Designing a nanobody against a DUF1844 protein

The target is a DUF1844 domain-containing protein from unclassified Candidatus Bathyarchaeota.

Target sequence: MSKPDPPGNSPQSFDLTALDLDHLLGLFINILTAKAWQYMGLRLIPGKEEAEKDLVKAAAAIDSLSVMVDKLAPRLPEEDLAGLRAILTDLQINYARQS

Starting nanobody, numbered sequentially along its chain: EVQLVESGGGVVQPGGSLRLSCAASGFTLFIRNNYWYRQAAGIERELIASINVFGEANYVDSVKGRFTISRDNSENTMYLQMNSLRAEDTGLYYCASRLAAGPDEGDDKYKYWGQGTLVTVSS

Predicted starting complex, target first:
């Protein structure tokens, strides 16, 4: 009797502190980008109807994102940095429109 | 220079296996969502597998259980392990990589494509 599933999903720790800092910052940047859209009411949280619009938290997410992009910037190829700064600009423009 | 380069395609018999590689240069895979597409003759290119920044994989039903997507961040390379290959798996296989930029997951902003690698499953 075999229970092979999930084979590629062996019980791995979700200890995020095991990740290299650059990788961890990349994850946080992706999370904060999604949260910023959600708090502006422009992206739905799964299972919800925009109950989470909160421009104070949107601003905090955008500000935190900006700092993290700056810290990761010296170790990114130029193409990545340009893309992340463009995303940040889009978030800032849309935030201003909601204010 | 920004490139995605696929390799590992070839001719294989039904039931066989292949492992495709997609190496990125000029940008990093670990901040992006990554994808494998395939295109059979006369058909539009279709998404078959994805792996997000968290390492979470998703597959279309026709390949689920047979194909496995993975990513090696230290090598800036992703892979597609294809097992139990069938004739209908014949086609060009493309990798793609995208920053999740817009308010929804389907935004194509900053999406890059490889040139494709040919997989032929025939007896």
């Amino acid at each position: 009797m075999s229970k092979p599933d999930p084979p590629g999903n062996s019980p791995q720790s979700f200890d995020l502190t095991a990740l290299d800092l650059d990788h961890l910052l990349g994850l946080f940047i992706n999370i904060l980008t999604a949260k910023a859209w959600q708090y502006m009411g422009l992206r739905l949280i799964p299972g919800k109807e925009e109950a989470e619009k909160d421009l104070v938290k949107a601003a905090a997410a955008i500000d935190s994102l900006s700092v993290m992009v700056d810290k990761l910037a010296p170790r990114l190829p130029e193409e990545d940095l340009a893309g992340l700064r463009a995303i940040l600009t889009d978030l800032q423009i849309n935030y201003a429109r909601q204010s | 220079e920004v490139q995605l380069v696929e390799s590992g395609g070839g001719v294989v018999q039904p039931g066989g296996s292949l492992r495709l590689s997609c190496a990125a240069s000029g940008f990093t895979l670990f901040i992006r969502n990554n994808y494998w597409y395939r295109q059979a003759a006369g058909i539009e290119r279709e998404l078959i597998a994805s792996i997000n920044v968290f390492g979470e994989a998703n597959y279309v039903d026709s390949v689920k259980g047979r194909f496995t997507i993975s990513r090696d961040n230290s090598e800036n390379t992703m892979y597609l392990q294809m097992n139990s290959l069938r004739a209908e798996d014949t086609g060009l296989y493309y990798c793609a990589s995208r920053l999740a930029a817009g308010p929804d997951e389907g935004d194509d902003k900053y999406k890059y494509w490889g040139q494709g690698t040919l997989v032929t499953v025939s007896s």

Every structure and outcome here is computed, and none has been measured.

Is the E105Q, K109H, Y110L variant a predicted improvement over its parent, the starting nanobody? No, it's on par. Gln105 still touches target Arg43, but the salt bridges to target Arg43 and Asp90 are gone, as is packing on Ala86 and Ile87. The contacts don't explain why this costs so little. Only a variant that improves replaces the parent.

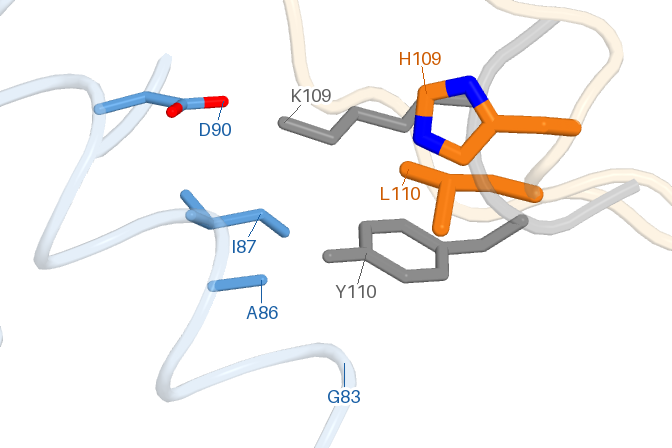
Y110L and K109H near target Ala86, Ile87 and Asp90, with old side chains gray, new ones orange and target residues blue. These views use one predicted model apiece and draw its polar contacts as dashes; the text follows the consensus of the predictions, so the two can differ.

What about T28R, P103K and Y112K: gain, loss, or wash? A predicted gain, and this becomes the parent. Arg28 keeps target Pro77 and a backbone hydrogen bond to Asp80, while Lys103 takes over proline's packing on target Trp37 and Leu42. Lys112 turns a hydrogen bond with target Glu79 into a salt bridge. Positive charge may suit this acidic patch, though no replacement is tested alone.

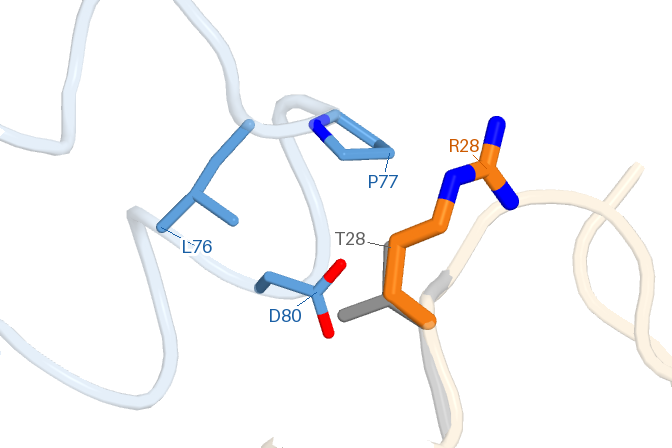
T28R beside target Leu76, Pro77 and Asp80.

Do R32Q, E56T and L99H represent an improvement? No, a large predicted regression, with no reliable placement on the target. Binder Glu56 is peripheral, but the parent's Arg32 pairs with target Asp80, and its Leu99 nestles against target Gly83, Leu84 and Ile87. Removing that charge and making the nonpolar contact polar are the likelier causes.

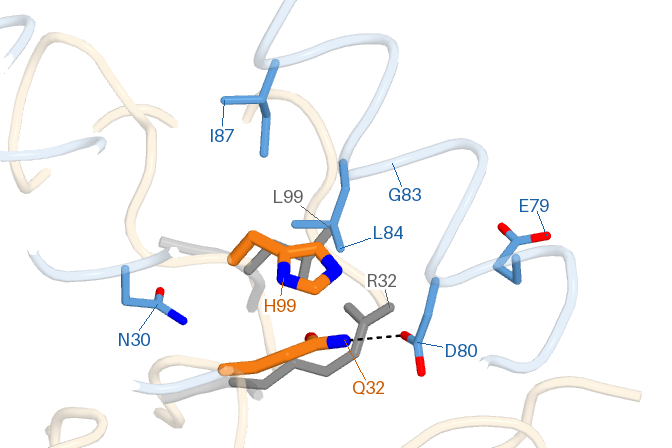
L99H and R32Q with target Asp80, Gly83, Leu84 and Ile87.

Do G26L, R28V and R32D bring a gain in affinity? No, predicted affinity falls sharply, and the binder shifts. Leu26 stays marginal, Val28 gives up target Pro77 and the bond to Asp80, and Asp32 cannot make arginine's salt bridge. An acid facing target Asp80 may help drive the shift.

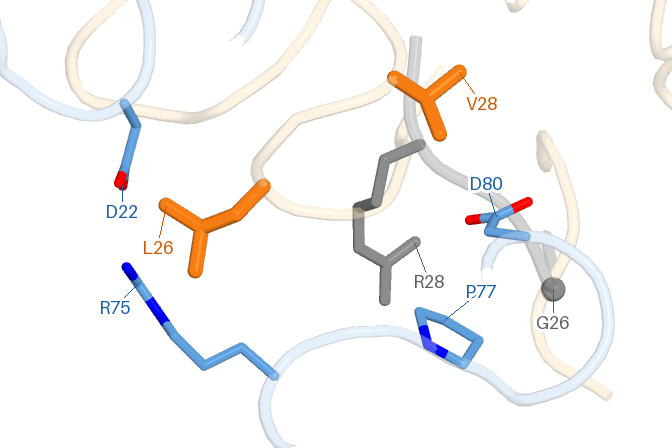
R28V and G26L near target Asp22, Arg75, Pro77 and Asp80.

Do F27D and F30Y make the association less stable? Yes, in the model they do. The parent's Phe27 rests on target Glu79, whereas Asp27 puts a like charge near target Asp80, which probably repels it. The binder moves, and Tyr30 meets target Phe14 and Leu19 instead of Asp22, His23 and Leu76.

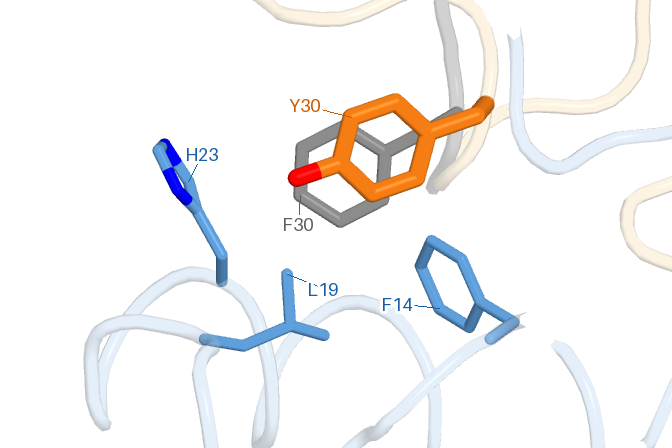
F30Y near target Phe14, Leu19 and His23, with the old binder overlaid on the new pose.

Would the nanobody bind better or worse after R28W and I31R? Worse, by prediction. Trp28 keeps target Pro77 but loses the backbone bond to Asp80. Arg31 abandons target Asn30 and Asp80 for Leu76 and the backbone of Asp22. A long, charged side chain may fit poorly in isoleucine's place.

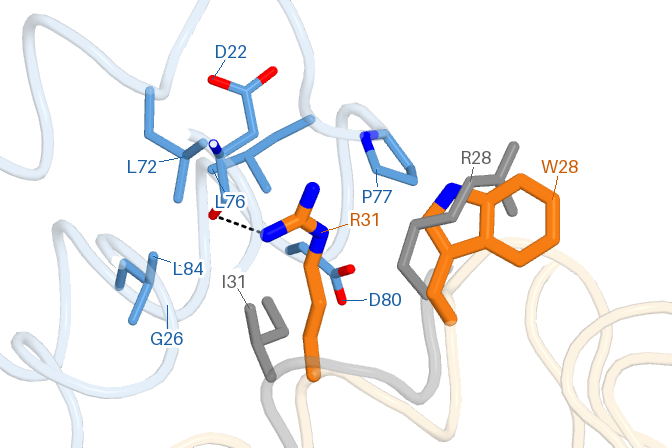
I31R and R28W with target Asp22, Leu76, Pro77 and Asp80.

Is the G26S, L99Y, E105R variant an improvement? No, it's predicted to be a long step backward. Ser26 remains at the margin, and Arg105 forfeits the salt bridge to target Arg43, whose charge it now shares. Tyr99 adds hydrogen bonds to target Glu79 and Asp80, yet binder Val2 and Phe27 come off Glu79. New hydrogen bonds need not mean a better interface.

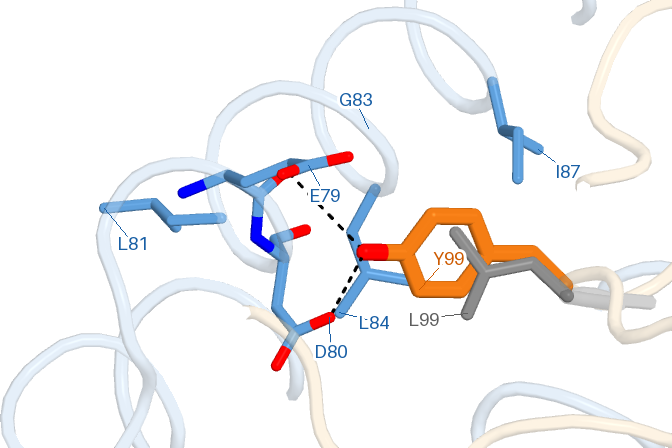
L99Y among target Glu79, Asp80, Gly83, Leu84 and Ile87.

Now F30H, F54H and A101Y: gain, loss, or wash? A computed loss. His30 keeps target His23 but loses Asp22 and Leu76, and His54 exchanges target Ile31 for Phe14. Tyr101 leaves target Ile87 for Ala34, Trp37 and Arg43. Polar histidines may cover the nonpolar patches less well than phenylalanines.

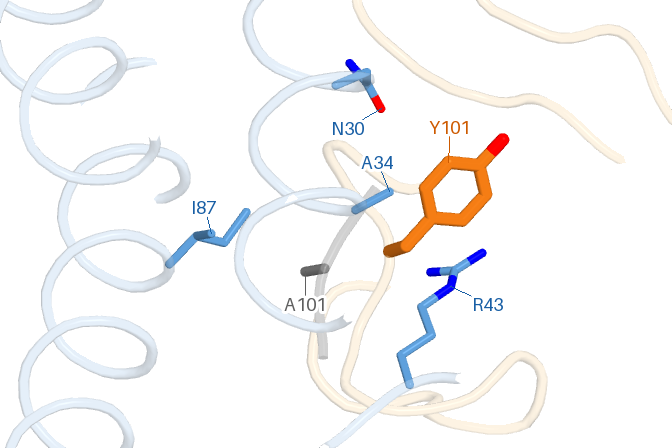
A101Y near target Asn30, Ala34, Arg43 and Ile87.

Do E56Q, Y110W and K112N improve binding? No, predicted binding is neither better nor worse. Gln56 stays peripheral. Trp110 loses a hydrogen bond to target Asp90 but covers Ala86 as well as Ile87, while Asn112 drops the salt bridge to target Glu79. The broader ring might offset the lost polar contacts.

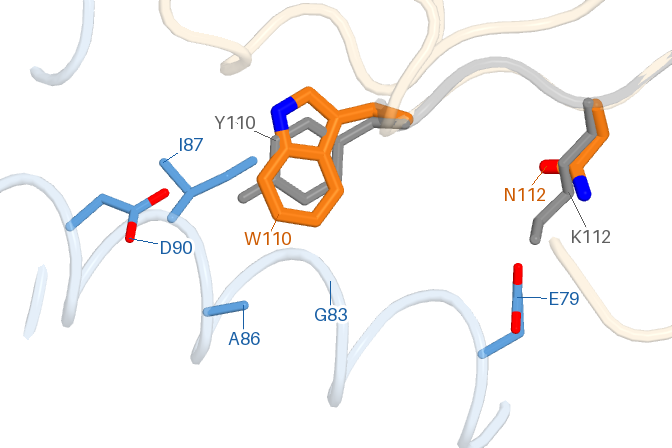
Y110W and K112N with target Glu79, Ala86, Ile87 and Asp90.

Are G102I and K109R a gain-of-affinity pair? Yes, predicted affinity improves, and both pass into the parent. The backbone at binder position 102 now bonds to target Arg43 instead of Trp37, and Arg109 preserves the salt bridge with target Asp90. The loop may sit more favorably, but the contacts offer no clear reason.

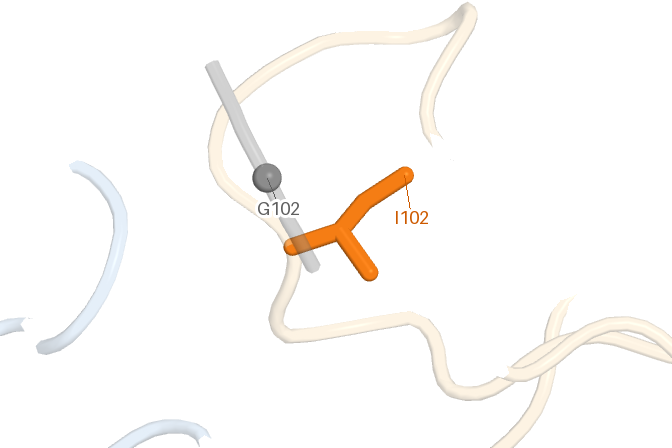
G102I, with the old binder overlaid on the new pose.

Do F30S, L99Y and A101H destabilize the association? Yes, the modelled complex is far less stable. Little Ser30 only grazes target His23, where phenylalanine spans Asp22, His23 and Leu76. Tyr99 bonds to the backbone of target Asp80, and His101 adds target Asn30, Ala34 and Trp37. Those additions apparently cannot offset the missing ring, or the extra bulk is itself costly.

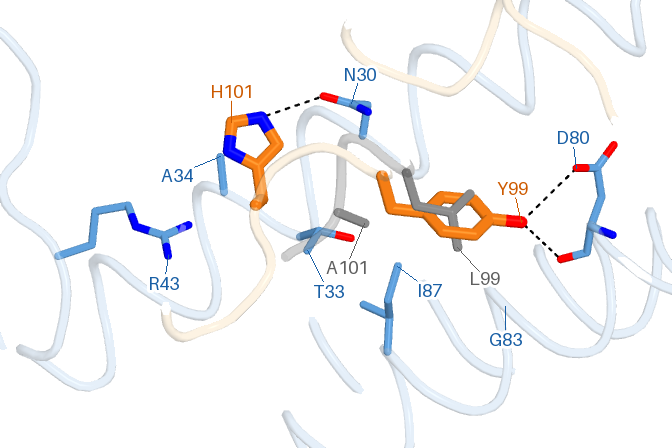
A101H and L99Y near target Asn30, Thr33, Asp80 and Ile87, with the old binder overlaid on the new pose.

Would binding be better or worse after R28A, N34L and N52D? It is expected to be worse. Binder positions 34 and 52 make no lasting target contact before or after. Ala28 keeps the backbone bond to target Asp80 but no longer reaches Pro77. That is a plausible cause, although the other replacements could alter loop shape.

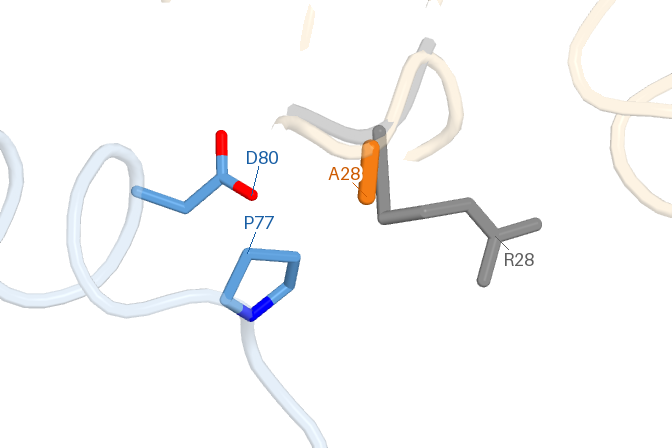
R28A beside target Pro77 and Asp80.

Is the R32H, L99G, I102Y variant an improvement over the parent? No, it's a large predicted setback. His32 holds target Asp80 by a hydrogen bond instead of a salt bridge, and Gly99 has no side chain to lay on target Gly83 and Ile87. Tyr102 reaches that isoleucine, but the binder shifts and its Arg109 parts from target Asp90. Leu99 may be anchoring the loop.

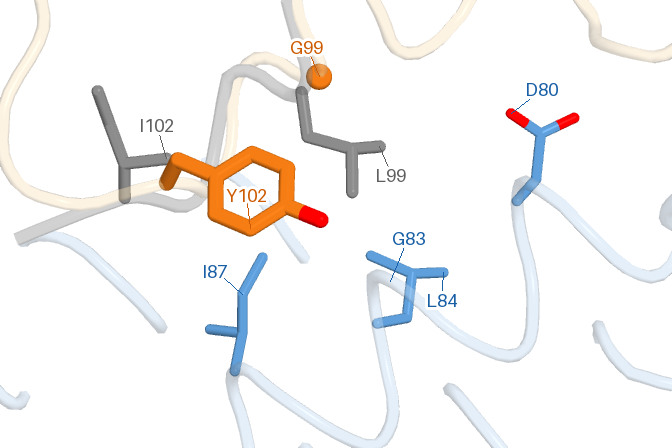
L99G and I102Y with target Asp80, Gly83, Leu84 and Ile87.

And F30H, I31R and K103I: gain, loss, or wash? A heavy predicted loss, with no trustworthy bound arrangement to inspect. In the parent, Phe30 and Ile31 both lean on target Leu76, and Lys103 lies along target Trp37 and Leu42. Disturbing both patches at once may be too much.

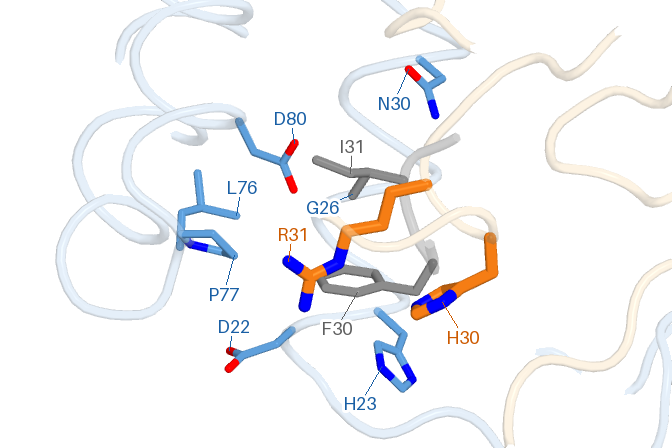
I31R and F30H near target Asp22, His23, Leu76 and Asp80.

Do N34L, A100G and K103R represent an improvement? No, computed binding is about the same, so the parent stays. Leu34 remains clear of the target, and Gly100, like alanine, only brushes target Asn30. Arg103 keeps target Trp37 while losing Leu42, which suggests that either long, basic side chain can serve here.

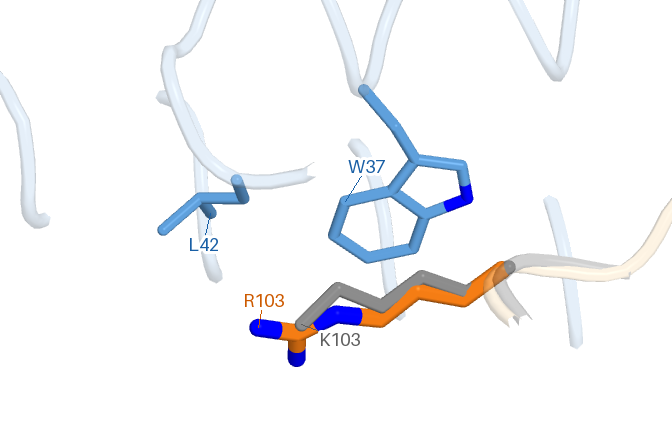
K103R beside target Trp37 and Leu42.

Do F54I, A100I and R109N raise affinity? No, they reduce predicted affinity. Ile100 gains packing on target Asn30, but Ile54 keeps Leu27 of the target without reaching its Ile31. Asn109 loses the salt bridge to target Asp90, and neighboring binder Tyr110 lifts off the helix. These losses probably outweigh the new packing.

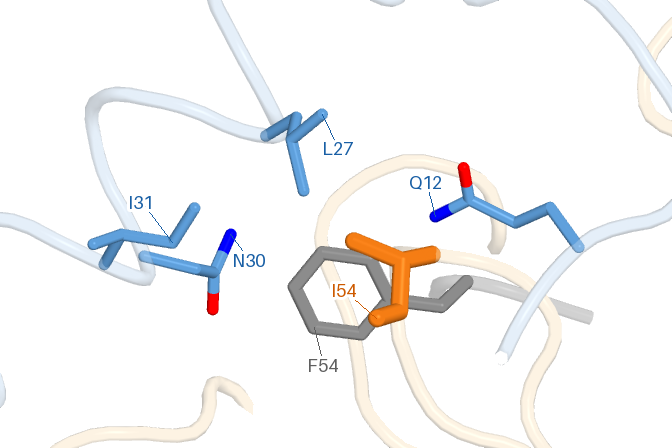
F54I near target Leu27, Asn30 and Ile31.

Do R32Y, I102A and Y110F make the association less stable? No, it is predicted to become more stable, and this variant becomes the parent. Tyr32 replaces the salt bridge to target Asp80 with a hydrogen bond and packing, so a charge there appears dispensable. Ala102 gives up the backbone bond to target Arg43, while binder Lys103 gains a bond to the backbone of target Leu42. Phe110 covers target Gly83, Ala86 and Ile87 just as tyrosine does. The credit belongs to the set.

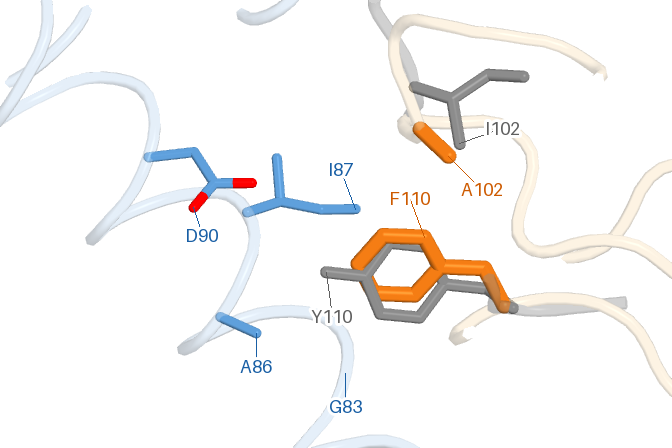
Y110F and I102A with target Gly83, Ala86, Ile87 and Asp90.

Would the nanobody bind better or worse after L99N and A100V? Far worse, by prediction, and it settles into no dependable position. Asparagine is close to leucine in size but polar, a likely mismatch for target Gly83, Leu84 and Ile87. Val100, replacing an alanine that skims target Asn30, could also contribute.

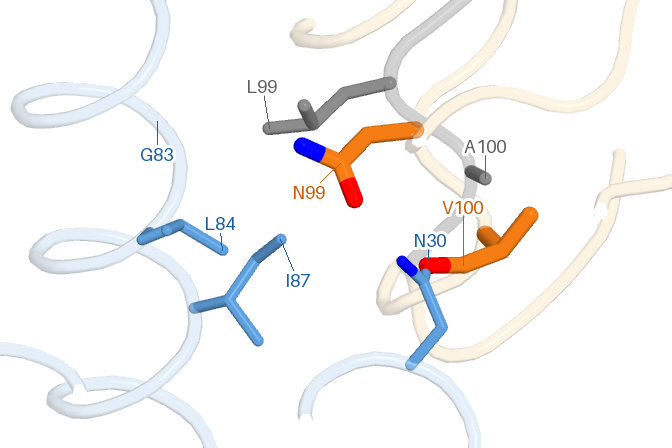
L99N and A100V near target Asn30, Gly83, Leu84 and Ile87.

Is the R28T, K103R, F110Y variant an improvement? No, it's a predicted step backward. Thr28 adds a hydrogen bond to target Asp80 but loses Pro77, and Arg103 stops packing against target Leu42. Tyr110 retains only target Ile87, and binder Arg109 loses its bridge to target Asp90. Several small losses may be adding up.

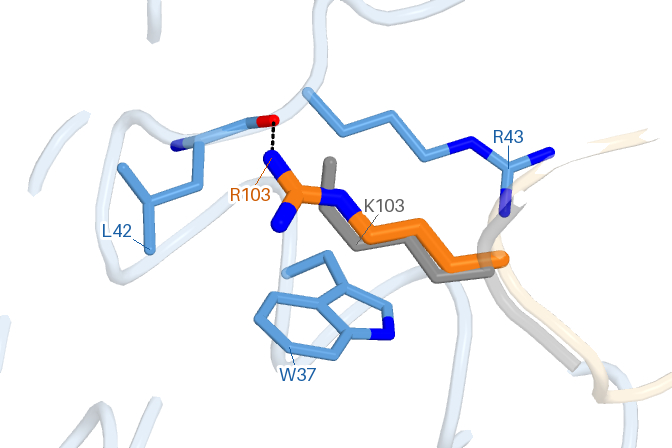
K103R with target Trp37, Leu42 and Arg43.

The best design is therefore the one reached with R32Y, I102A and Y110F. Relative to the start it carries T28R, R32Y, G102A, P103K, K109R, Y110F and Y112K. It is predicted to bind far better, with a confidently modelled interface.

Final sequence: EVQLVESGGGVVQPGGSLRLSCAASGFRLFIYNNYWYRQAAGIERELIASINVFGEANYVDSVKGRFTISRDNSENTMYLQMNSLRAEDTGLYYCASRLAAAKDEGDDRFKKWGQGTLVTVSS

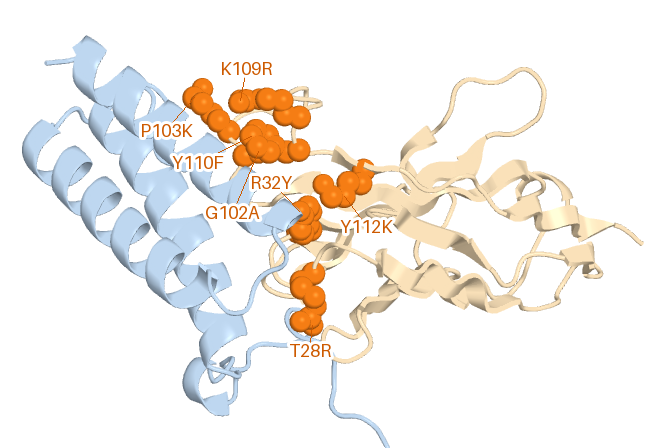
The final complex, with the target pale blue, the binder pale orange and side chains that differ from the start as orange spheres.

So what does this target want from a binder? The predictions favor nonpolar side chains against its helices: binder Leu99 on target Gly83, Leu84 and Ile87, binder Phe30 on target His23 and Leu76, binder Ile31 on target Leu84, and binder Phe54 on target Leu27 and Ile31. Every variant that alters one of these fares worse, and far worse whenever Leu99 is involved, though other replacements always come along.

Around that core, they favor partners for the target's acids: Tyr32 or Arg32 for Asp80, Lys112 for Glu79 and Arg109 for Asp90, although the last two salt bridges can disappear without a net penalty. They also favor binder Arg28, which reaches target Pro77 while its backbone holds Asp80, and a long side chain such as Lys103 along target Trp37. A ring at binder position 110 suits target Ala86 and Ile87, though that position seems more forgiving.

The predictions argue against acids near target Asp80, against polar replacements in the nonpolar core, and against shrinking or enlarging binder Leu99, even when doing so brings new hydrogen bonds.